Designing a minibinder against a Chitinophaga DUF1257 protein

The starting design is an 84-residue minibinder whose first strand pairs with an exposed strand of its target, a DUF1257 domain-containing protein from Chitinophaga.

Target sequence: MSVRYRVTPRIKIARPKPRPPRPQKKVFTVSTKMTSRELVVKTLQKLYNIEINSTNEDFEVKVDSYRLEFEMSKDGCYDIRYSSFNWSKAVDEMAKEIESEYRGMLQDYIYNAVKAKAEEKGLALEQETVQKNQAIVLTFNLNG

Starting binder sequence: QFDEEDLEEADFLLMVEIRDDGGQWFYFYFHFTKDGAKFKVKYFKVDNKELRAAFKAILKVFFKYFSRDNYDSTLKKDLDELEQ

The predicted pose of the binder on its target:
């Protein structure tokens, strides 16, 4: 008399392995002290030969492989934003170069604007010197 | 006068000197650093309309490109008096 064994197969329904999440691009922001759209545009043209045809306060440009978004912050300064998988040292260095050139252009503009405004108000430029500390001294005649 | 310590801290310094025929000196200076723009005014108070008008016009150049928050507190008070 044979005994019948019932073998219950263990059905193991393997749950699919969760797929690893796809890497997602993040938005990174570099803060700057640049306030003048006009001078930022001139800076980008000089450094990268880029022309910006938009008149919007916020704009974007392409520099090498990066799309840089220039966005006016609530503090009245431009932020430079970019989308990337990781923080970019290259963009950080570009932002430093942009702000350095911008600062030089601003200094030149202020120098010329001060001369023009003083002349407009009846001051006559008598002398302009550069001191050993690179200070520029403008000497005006009050009654000139 | 502009002391040596102020001069050594500046990345860019623009000084404006104004003379008259009496040999008097009026000057003010603009001090730019890598952290922003600051300027200090050293002048003797003279009730002179042309000097005040020139000074206000020059200040408007700076206001266009720098927040008043970049100015030191002493200068902010002086600017408010000049705008009266």
């Amino acid at each position: 008399m044979s005994v019948r064994y019932r073998v219950t197969p263990r059905i193991k329904i393997a749950r699919p392995k969760p797929r690893p999440p796809r890497p997602q691009k993040k938005v990174f922001t570099v803060s700057t002290k640049m306030t003048s759209r006009e001078l930022v545009v001139k800076t980008l043209q000089k450094l990268y030969n880029i022309e910006i045809n938009s008149t919007n306060e916020d704009f974007e440009v392409k520099v090498d492989s990066y799309r840089l978004e220039f966005e006016m912050s609530k503090d009245g300064c431009y932020d430079i934003r970019y989308s990337s998988f990781n923080w970019s040292k290259a963009v950080d260095e570009m932002a430093k170069e942009i702000e350095s050139e911008y600062r030089g252009m601003l200094q030149d503009y202020i120098y010329n604007a001060v001369k023009a405004k003083a002349e407009e108000k009846g001051l006559a430029l008598e002398q302009e010197t550069v001191q050993k500390n690179q200070a520029i001294v403008l000497t005006f005649n009050l009654n000139g | 006068q502009f002391d040596e310590e102020d001069l050594e801290e500046a990345d860019f310094l623009l000084m404006v000197e104004i003379r008259d025929d009496g040999g008097q000196w009026f000057y003010f200076y603009f001090h730019f650093t890598k952290d922003g723009a600051k300027f200090k005014v050293k002048y003797f108070k003279v009730d002179n309309k042309e000097l005040r008008a020139a000074f206000k016009a020059i200040l408007k150049v700076f206001f266009k490109y720098f927040s008043r928050d970049n100015y030191d507190s002493t200068l902010k008070k002086d600017l408010d008096e000049l705008e009266q």

Backbone hydrogen bonds tie binder residues 13, 15, 17 and 19 to target Ile136, Leu138, Phe140 and Leu142. Alongside them, the binder's second helix lies against a helical face of the target that includes Leu106, Ile110 and Val114, while binder Asp11 forms a salt bridge with target Arg103.

All structures here, and all verdicts on binding, are computed rather than measured. Each mutation is made in the binder, and each mutant is compared with the baseline, the best design so far.

Problem: Do Leu7Ile and Ala54Gly together strengthen the binder's hold on the target?

Solution: No, predicted binding gets weaker. Leu7, in the first helix, touched target Asn133, and Ala54, in the second, touched target Leu123. The mutant cannot be placed reliably, so its contacts are unknown. Glycine can loosen a helix, but either mutation could be responsible.

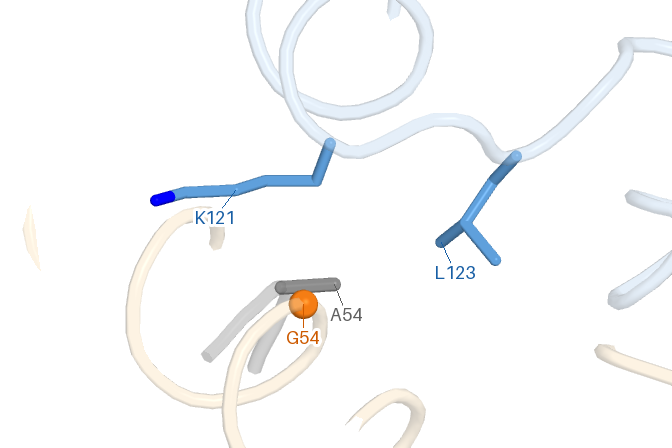
Ala54Gly near target Lys121 and Leu123, with the old side chain gray, the new one orange and target residues blue. Only one of the repeated predictions is pictured each time, with dashes for its possible hydrogen bonds; the text follows the consensus of the predictions, so the two can differ.

Problem: Is Ala37Phe better, worse or the same as the baseline?

Solution: Far better, by prediction, and it becomes the baseline. Ala37, in the third strand, had no lasting contact with the target. Phenylalanine reaches target Leu106, and binder Val16 also gains target Val114. The ring probably covers a hydrophobic patch that a methyl group could not reach.

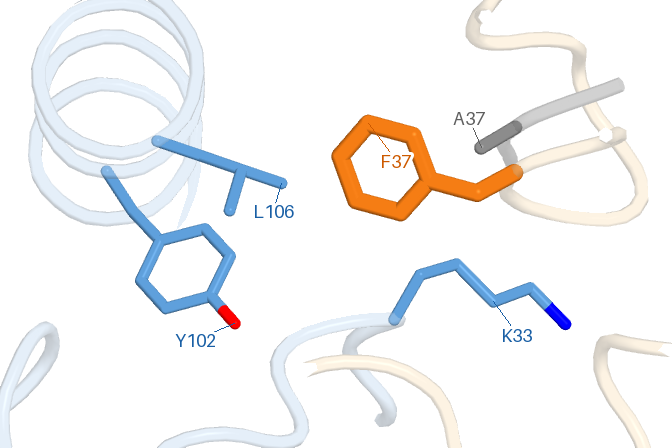
Ala37Phe with target Lys33, Tyr102 and Leu106.

Problem: Would a mutant with Phe12Met and Arg19Ile bind less well than the baseline?

Solution: Yes, it is expected to bind less well. In the baseline's first strand, Phe12 rests on target Ala135 and Val137, whereas methionine keeps only Ala135. Ile19 retains the backbone bonds but trades a salt bridge with target Glu126 for contact with target Asn141. The effects cannot be separated.

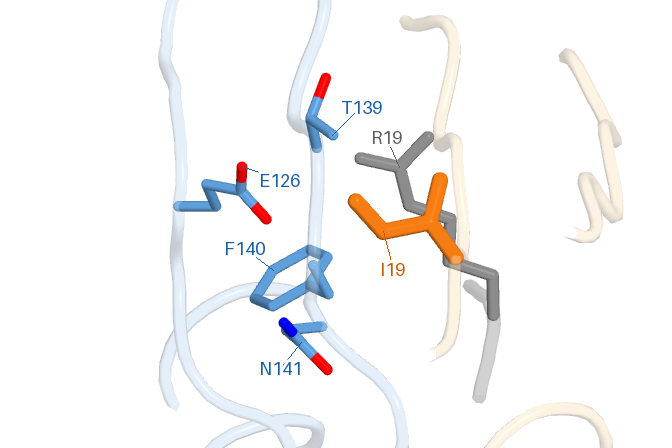
Arg19Ile with target Glu126, Thr139, Phe140 and Asn141.

Problem: How do Met15Trp and Phe62Ile alter the interaction?

Solution: They leave its predicted strength about the same, so neither is kept. Trp15, in the first strand, repeats methionine's backbone bonds and its contact with target Val137. In the second helix, Ile62 keeps target Val114 but loses Ile110. Both may be harmless, or their effects may cancel.

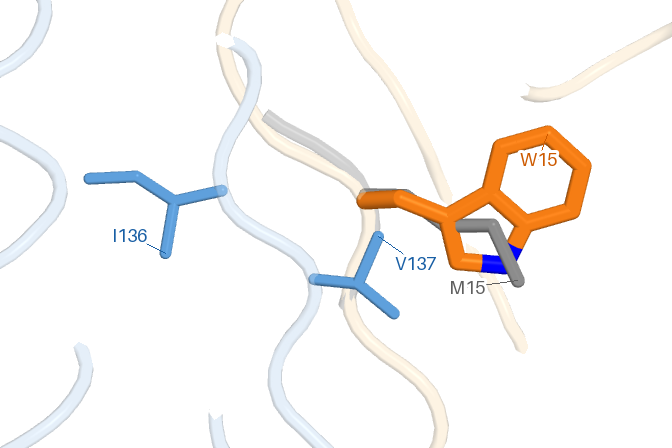
Met15Trp with target Ile136 and Val137.

Problem: Does Arg19Lys hold onto the target as well as before?

Solution: No, its modelled hold is weaker. Lysine preserves both the salt bridge with target Glu126 and the backbone bonds, and binder Ala54 even gains target Lys121. These contacts do not explain the decline, though arginine's broader charged group may suit the site better.

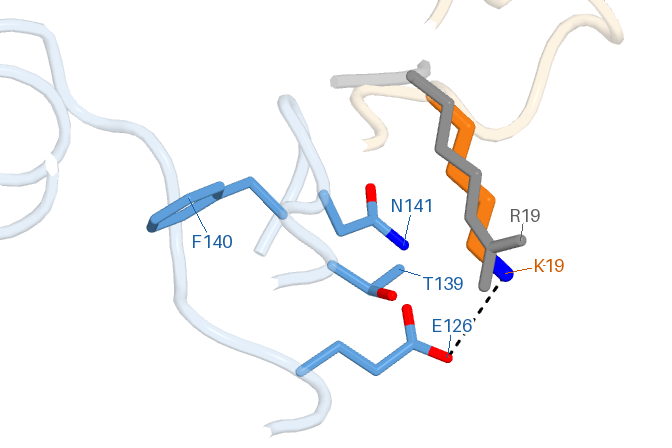
Arg19Lys with target Glu126, Thr139, Phe140 and Asn141.

Problem: Does Asp35Gly strengthen the binder's hold?

Solution: No, computed binding weakens. Asp35, in a loop, only grazed target Lys33. Glycine makes no lasting contact, and binder Val16 loses target Val114. A more flexible loop or the missing negative charge might be the cause.

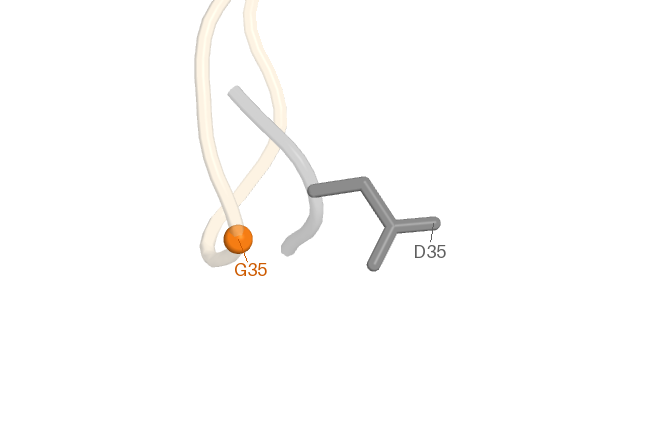
Asp35Gly, with the old binder laid onto the new pose and no target residue close enough to draw.

Problem: Is Phe37Val better, worse or the same?

Solution: Worse, in the prediction. Valine only brushes target Leu106, which the ring contacted firmly, although binder Phe32 now meets that leucine. With alanine and valine both trailing phenylalanine, this position seems to need reach as well as hydrophobicity.

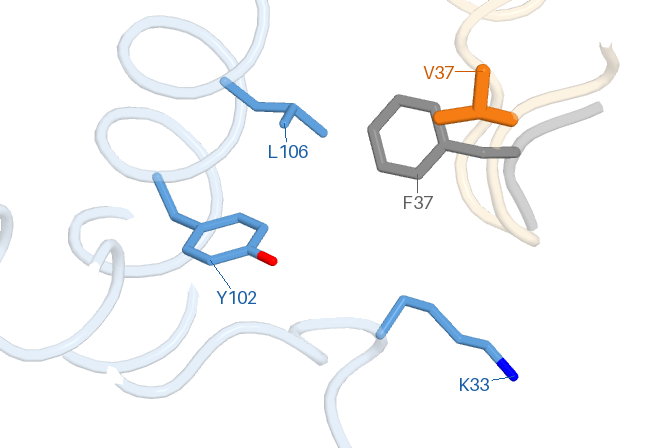
Phe37Val with target Lys33, Tyr102 and Leu106.

Problem: Would Leu13His bind less well than the baseline?

Solution: No, it is predicted to bind about as well, and the baseline stays. Histidine loses a backbone hydrogen bond to target Gln107, gains contact with target Ala135 and keeps the strand pairing with target Ile136. That pairing may matter more here than the side chain.

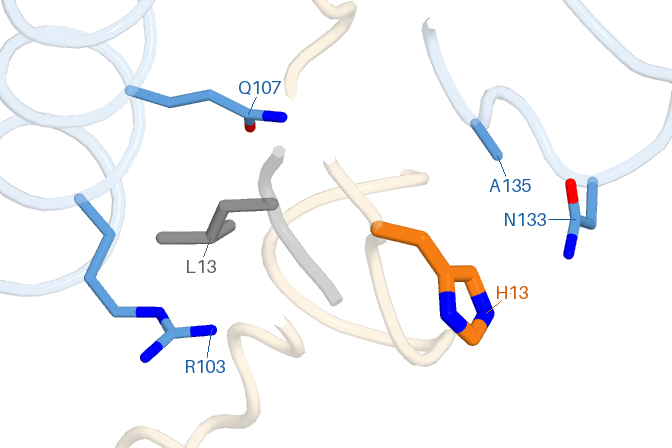
Leu13His with target Arg103, Gln107, Asn133 and Ala135.

Problem: How does Leu13His combined with Ile58Trp alter the interaction?

Solution: The predicted interaction is greatly diminished. Ile58, in the second helix, sat against target Val114 and Lys117, and the mutant has no trustworthy placement. Since Leu13His alone was tolerated, tryptophan is the likely cause, perhaps too bulky to fit between the helices.

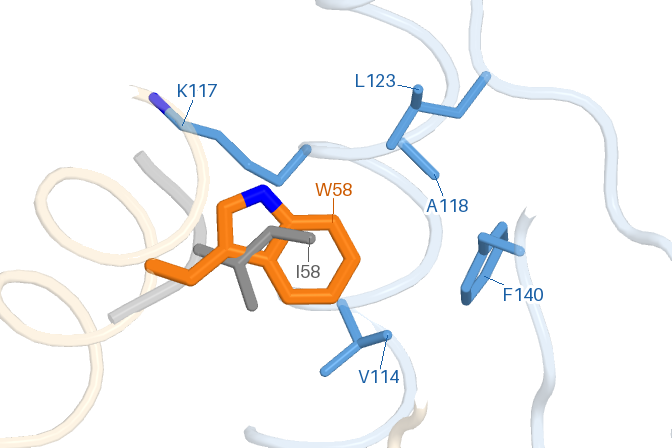
Ile58Trp with target Val114, Lys117, Ala118, Leu123 and Phe140.

Problem: With Phe12Pro and Phe66Ile, does the binder still hold on as well?

Solution: Yes, and by prediction even better, so both enter the baseline. Pro12 keeps target Ala135 but loses Val137, while Ile66, in the loop after the second helix, gives up phenylalanine's contact with target Ile110. Lost contacts do not explain a gain. Proline might stiffen the start of the strand, but neither mutation is tested alone.

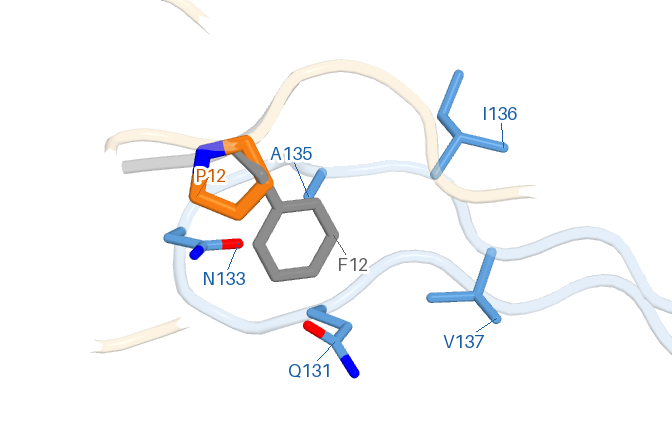
Phe12Pro with target Gln131, Asn133, Ala135, Ile136 and Val137.

Problem: Does Leu51Met strengthen the binder's hold?

Solution: No, predicted binding stays roughly where it was, and leucine remains. From the second helix, methionine settles against target Leu142, which leucine only skimmed. Closer contact at this edge apparently adds little.

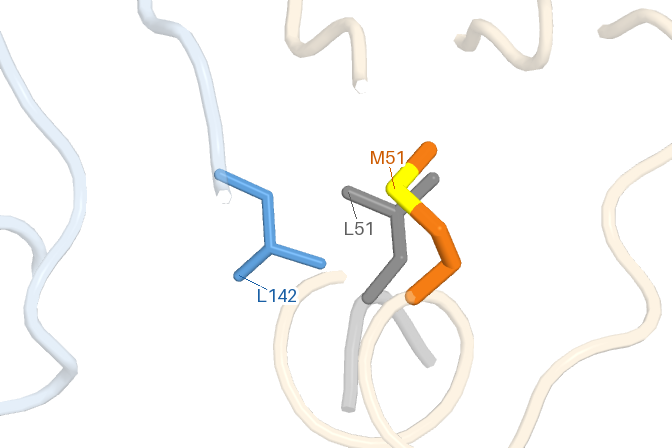
Leu51Met with target Leu142.

Problem: Is Phe30Trp better, worse or the same?

Solution: Worse, as modelled. Either ring reaches from the second strand to target Leu106 and Ile110, but with tryptophan, binder Phe37 loses the contacts it has in the current baseline with target Tyr102 and Arg103. The larger ring may disturb its neighbor.

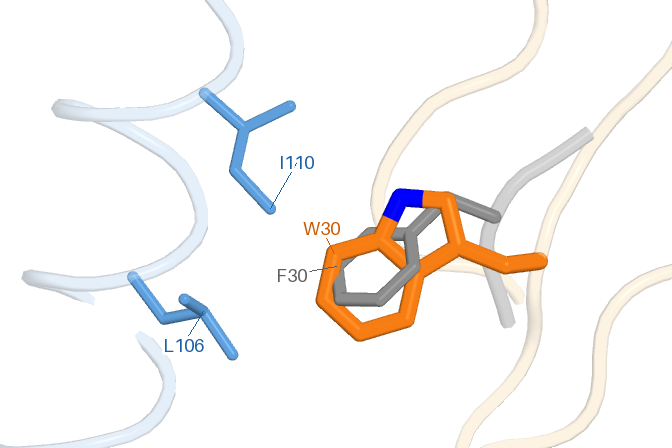
Phe30Trp with target Leu106 and Ile110.

Problem: Would Ile18Phe bind less well than the baseline?

Solution: Yes, it is expected to bind far less well. This first-strand position still meets target Leu123 and Phe140, and binder residues 13, 14 and 17 gain contacts. However, binder Phe37, Glu50 and Ala57 lose target Arg103, Leu142 and Lys121, respectively. The ring may wedge the surfaces out of alignment.

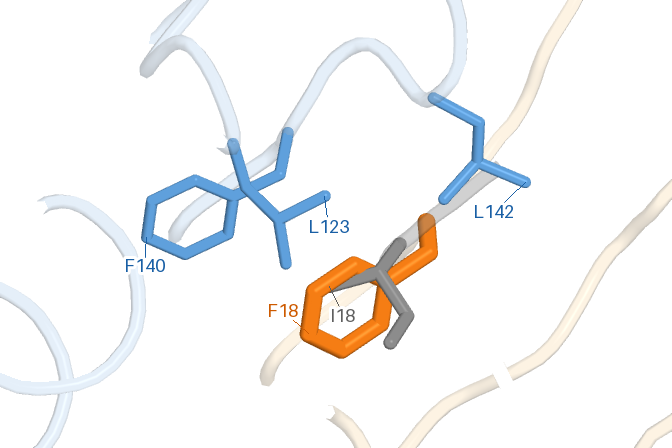
Ile18Phe with target Leu123, Phe140 and Leu142.

Problem: How does Phe62Tyr alter the interaction?

Solution: Its computed strength is essentially unaltered, and phenylalanine stays. Tyrosine loses target Ile110 and Val114, and binder Phe30 and Phe37 also shed contacts. Meanwhile, binder Leu13 gains target Leu106 and Ile110, and Pro12 gains a backbone hydrogen bond to target Arg103, which may compensate.

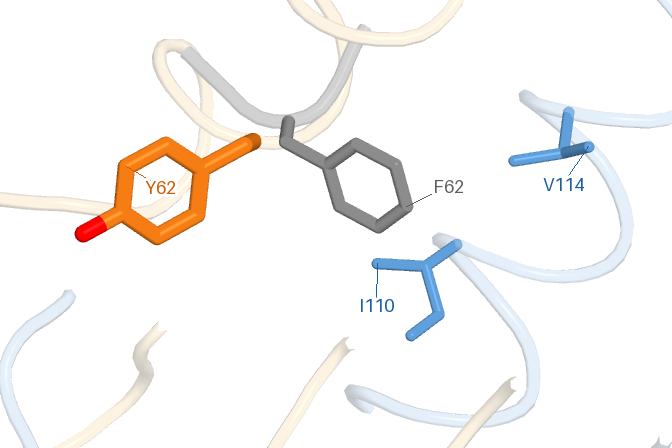
Phe62Tyr with target Ile110 and Val114.

Problem: With Leu14Val and Glu50Ser, does the binder still hold on as well?

Solution: No, it is predicted to hold on less well. Leu14, in the first strand, bridged target Ile110, Ile136 and Leu138, but the shorter valine reaches only Ile110. In the second helix, Glu50 lay against target Leu142, while serine merely grazes it and target Lys121. Either shortening could be costly, despite new contacts from binder Leu13 and Tyr65.

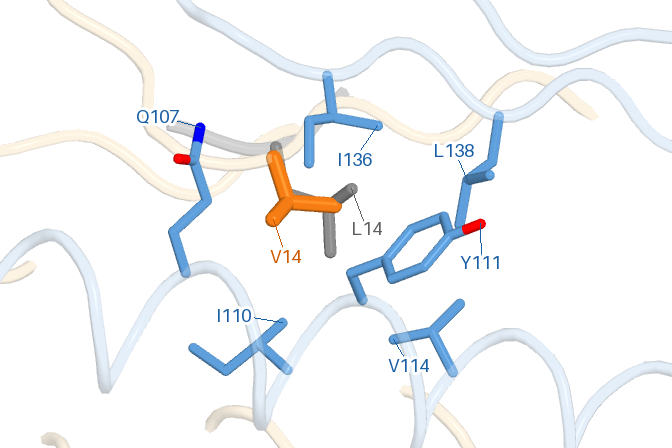
Leu14Val with target Gln107, Ile110, Tyr111, Val114, Ile136 and Leu138.

Problem: Does Val61Phe strengthen the binder's hold?

Solution: No, modelled binding gets weaker. Val61, in the second helix, fit against target Ala113 and Lys117, and the ring keeps only Lys117. The binder's first strand gains contacts, but its Phe30 loses target Leu106, and its Phe37 loses target Tyr102 and Arg103. Extra bulk between the helices may tilt the binder.

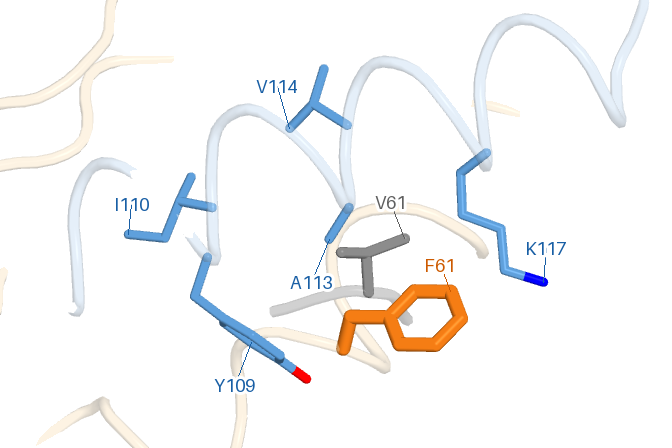
Val61Phe with target Tyr109, Ile110, Ala113, Val114 and Lys117.

Problem: Is Lys34Glu better, worse or the same?

Solution: About the same, by prediction, so it is not kept. Both versions of this loop residue only brush target Lys33, and binder Phe32 loses its contact with that lysine. Reversing the charge might seem attractive, but no salt bridge forms.

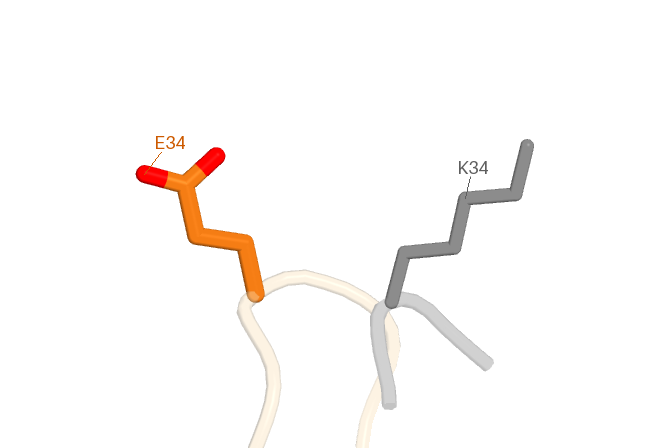
Lys34Glu, with no target residue close enough to draw.

Problem: Would Leu51Gln bind less well than the baseline?

Solution: Yes, its predicted binding is weaker. Glutamine skims target Leu142 just as leucine did, but binder Glu50 loses that residue, while binder Glu17, Arg19 and Tyr65 gain contacts. Given that methionine was tolerated, the position may prefer a nonpolar side chain.

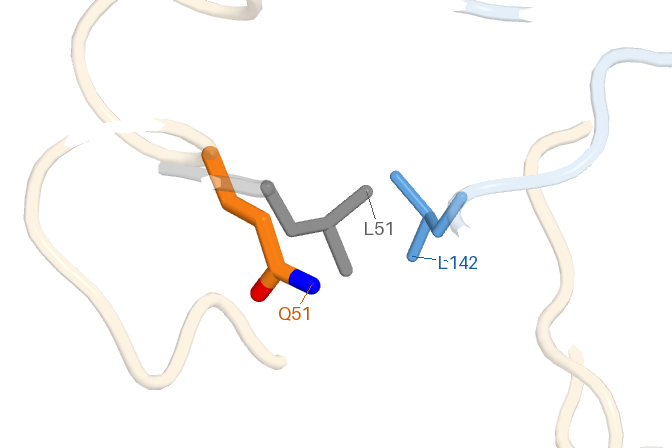
Leu51Gln with target Leu142.

Problem: How does Met15Tyr alter the interaction?

Solution: The predicted interaction is enhanced, and this mutant becomes the baseline. Tyrosine keeps the backbone bonds to target Ile136 and Leu138 and the contact with Val137, and adds target Ala135. Its flat ring probably covers more of the target strand. Tryptophan, tried in a double mutant on an earlier baseline, did not pick up Ala135.

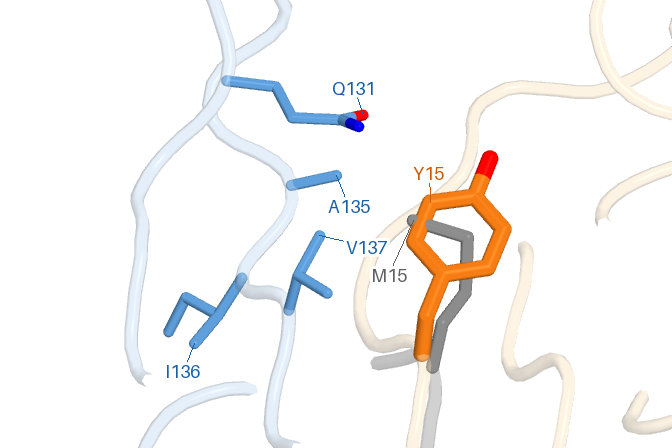
Met15Tyr with target Gln131, Ala135, Ile136 and Val137.

The best design overall carries Phe12Pro, Met15Tyr, Ala37Phe and Phe66Ile. It is predicted to bind far better than the start, with a confidently modelled interface.

Final binder sequence: QFDEEDLEEADPLLYVEIRDDGGQWFYFYFHFTKDGFKFKVKYFKVDNKELRAAFKAILKVFFKYISRDNYDSTLKKDLDELEQ

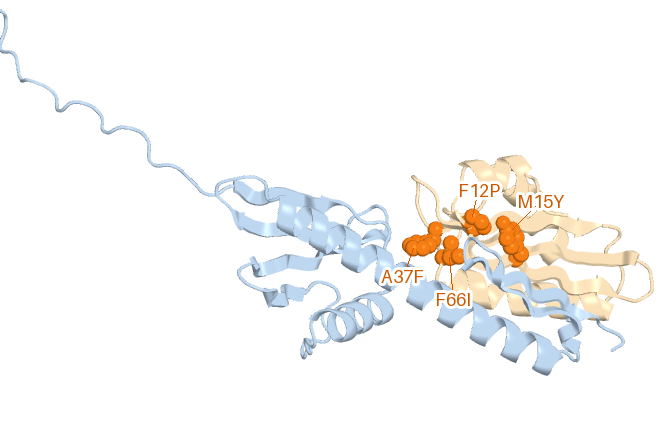
The final complex, with the target pale blue, the binder pale orange and side chains that differ from the start shown as orange spheres.

For this target, the predictions favor a binder strand paired along target Ile136 to Leu142, with well-fitted hydrophobic side chains against the adjoining helical face. On the binder strand, they favor tyrosine at 15, isoleucine at 18 and arginine at 19, facing target Glu126. Leu14 looks worth keeping and Pro12 is favored alongside Ile66, though the evidence for these comes from double mutants. Around target Leu106, the preference is for phenylalanine at binder positions 30 and 37. The binder's second helix does best with compact Ile58 and Val61 and a nonpolar residue at 51, while positions 13, 34 and 62 tolerate some change.

The predictions argue against larger rings at binder positions 18, 30, 58 and 61, small side chains at 37, lysine at 19, glycine at 35 and glutamine at 51. Added bulk appears to help where it reaches uncovered target surface and to hurt where the fit is already close.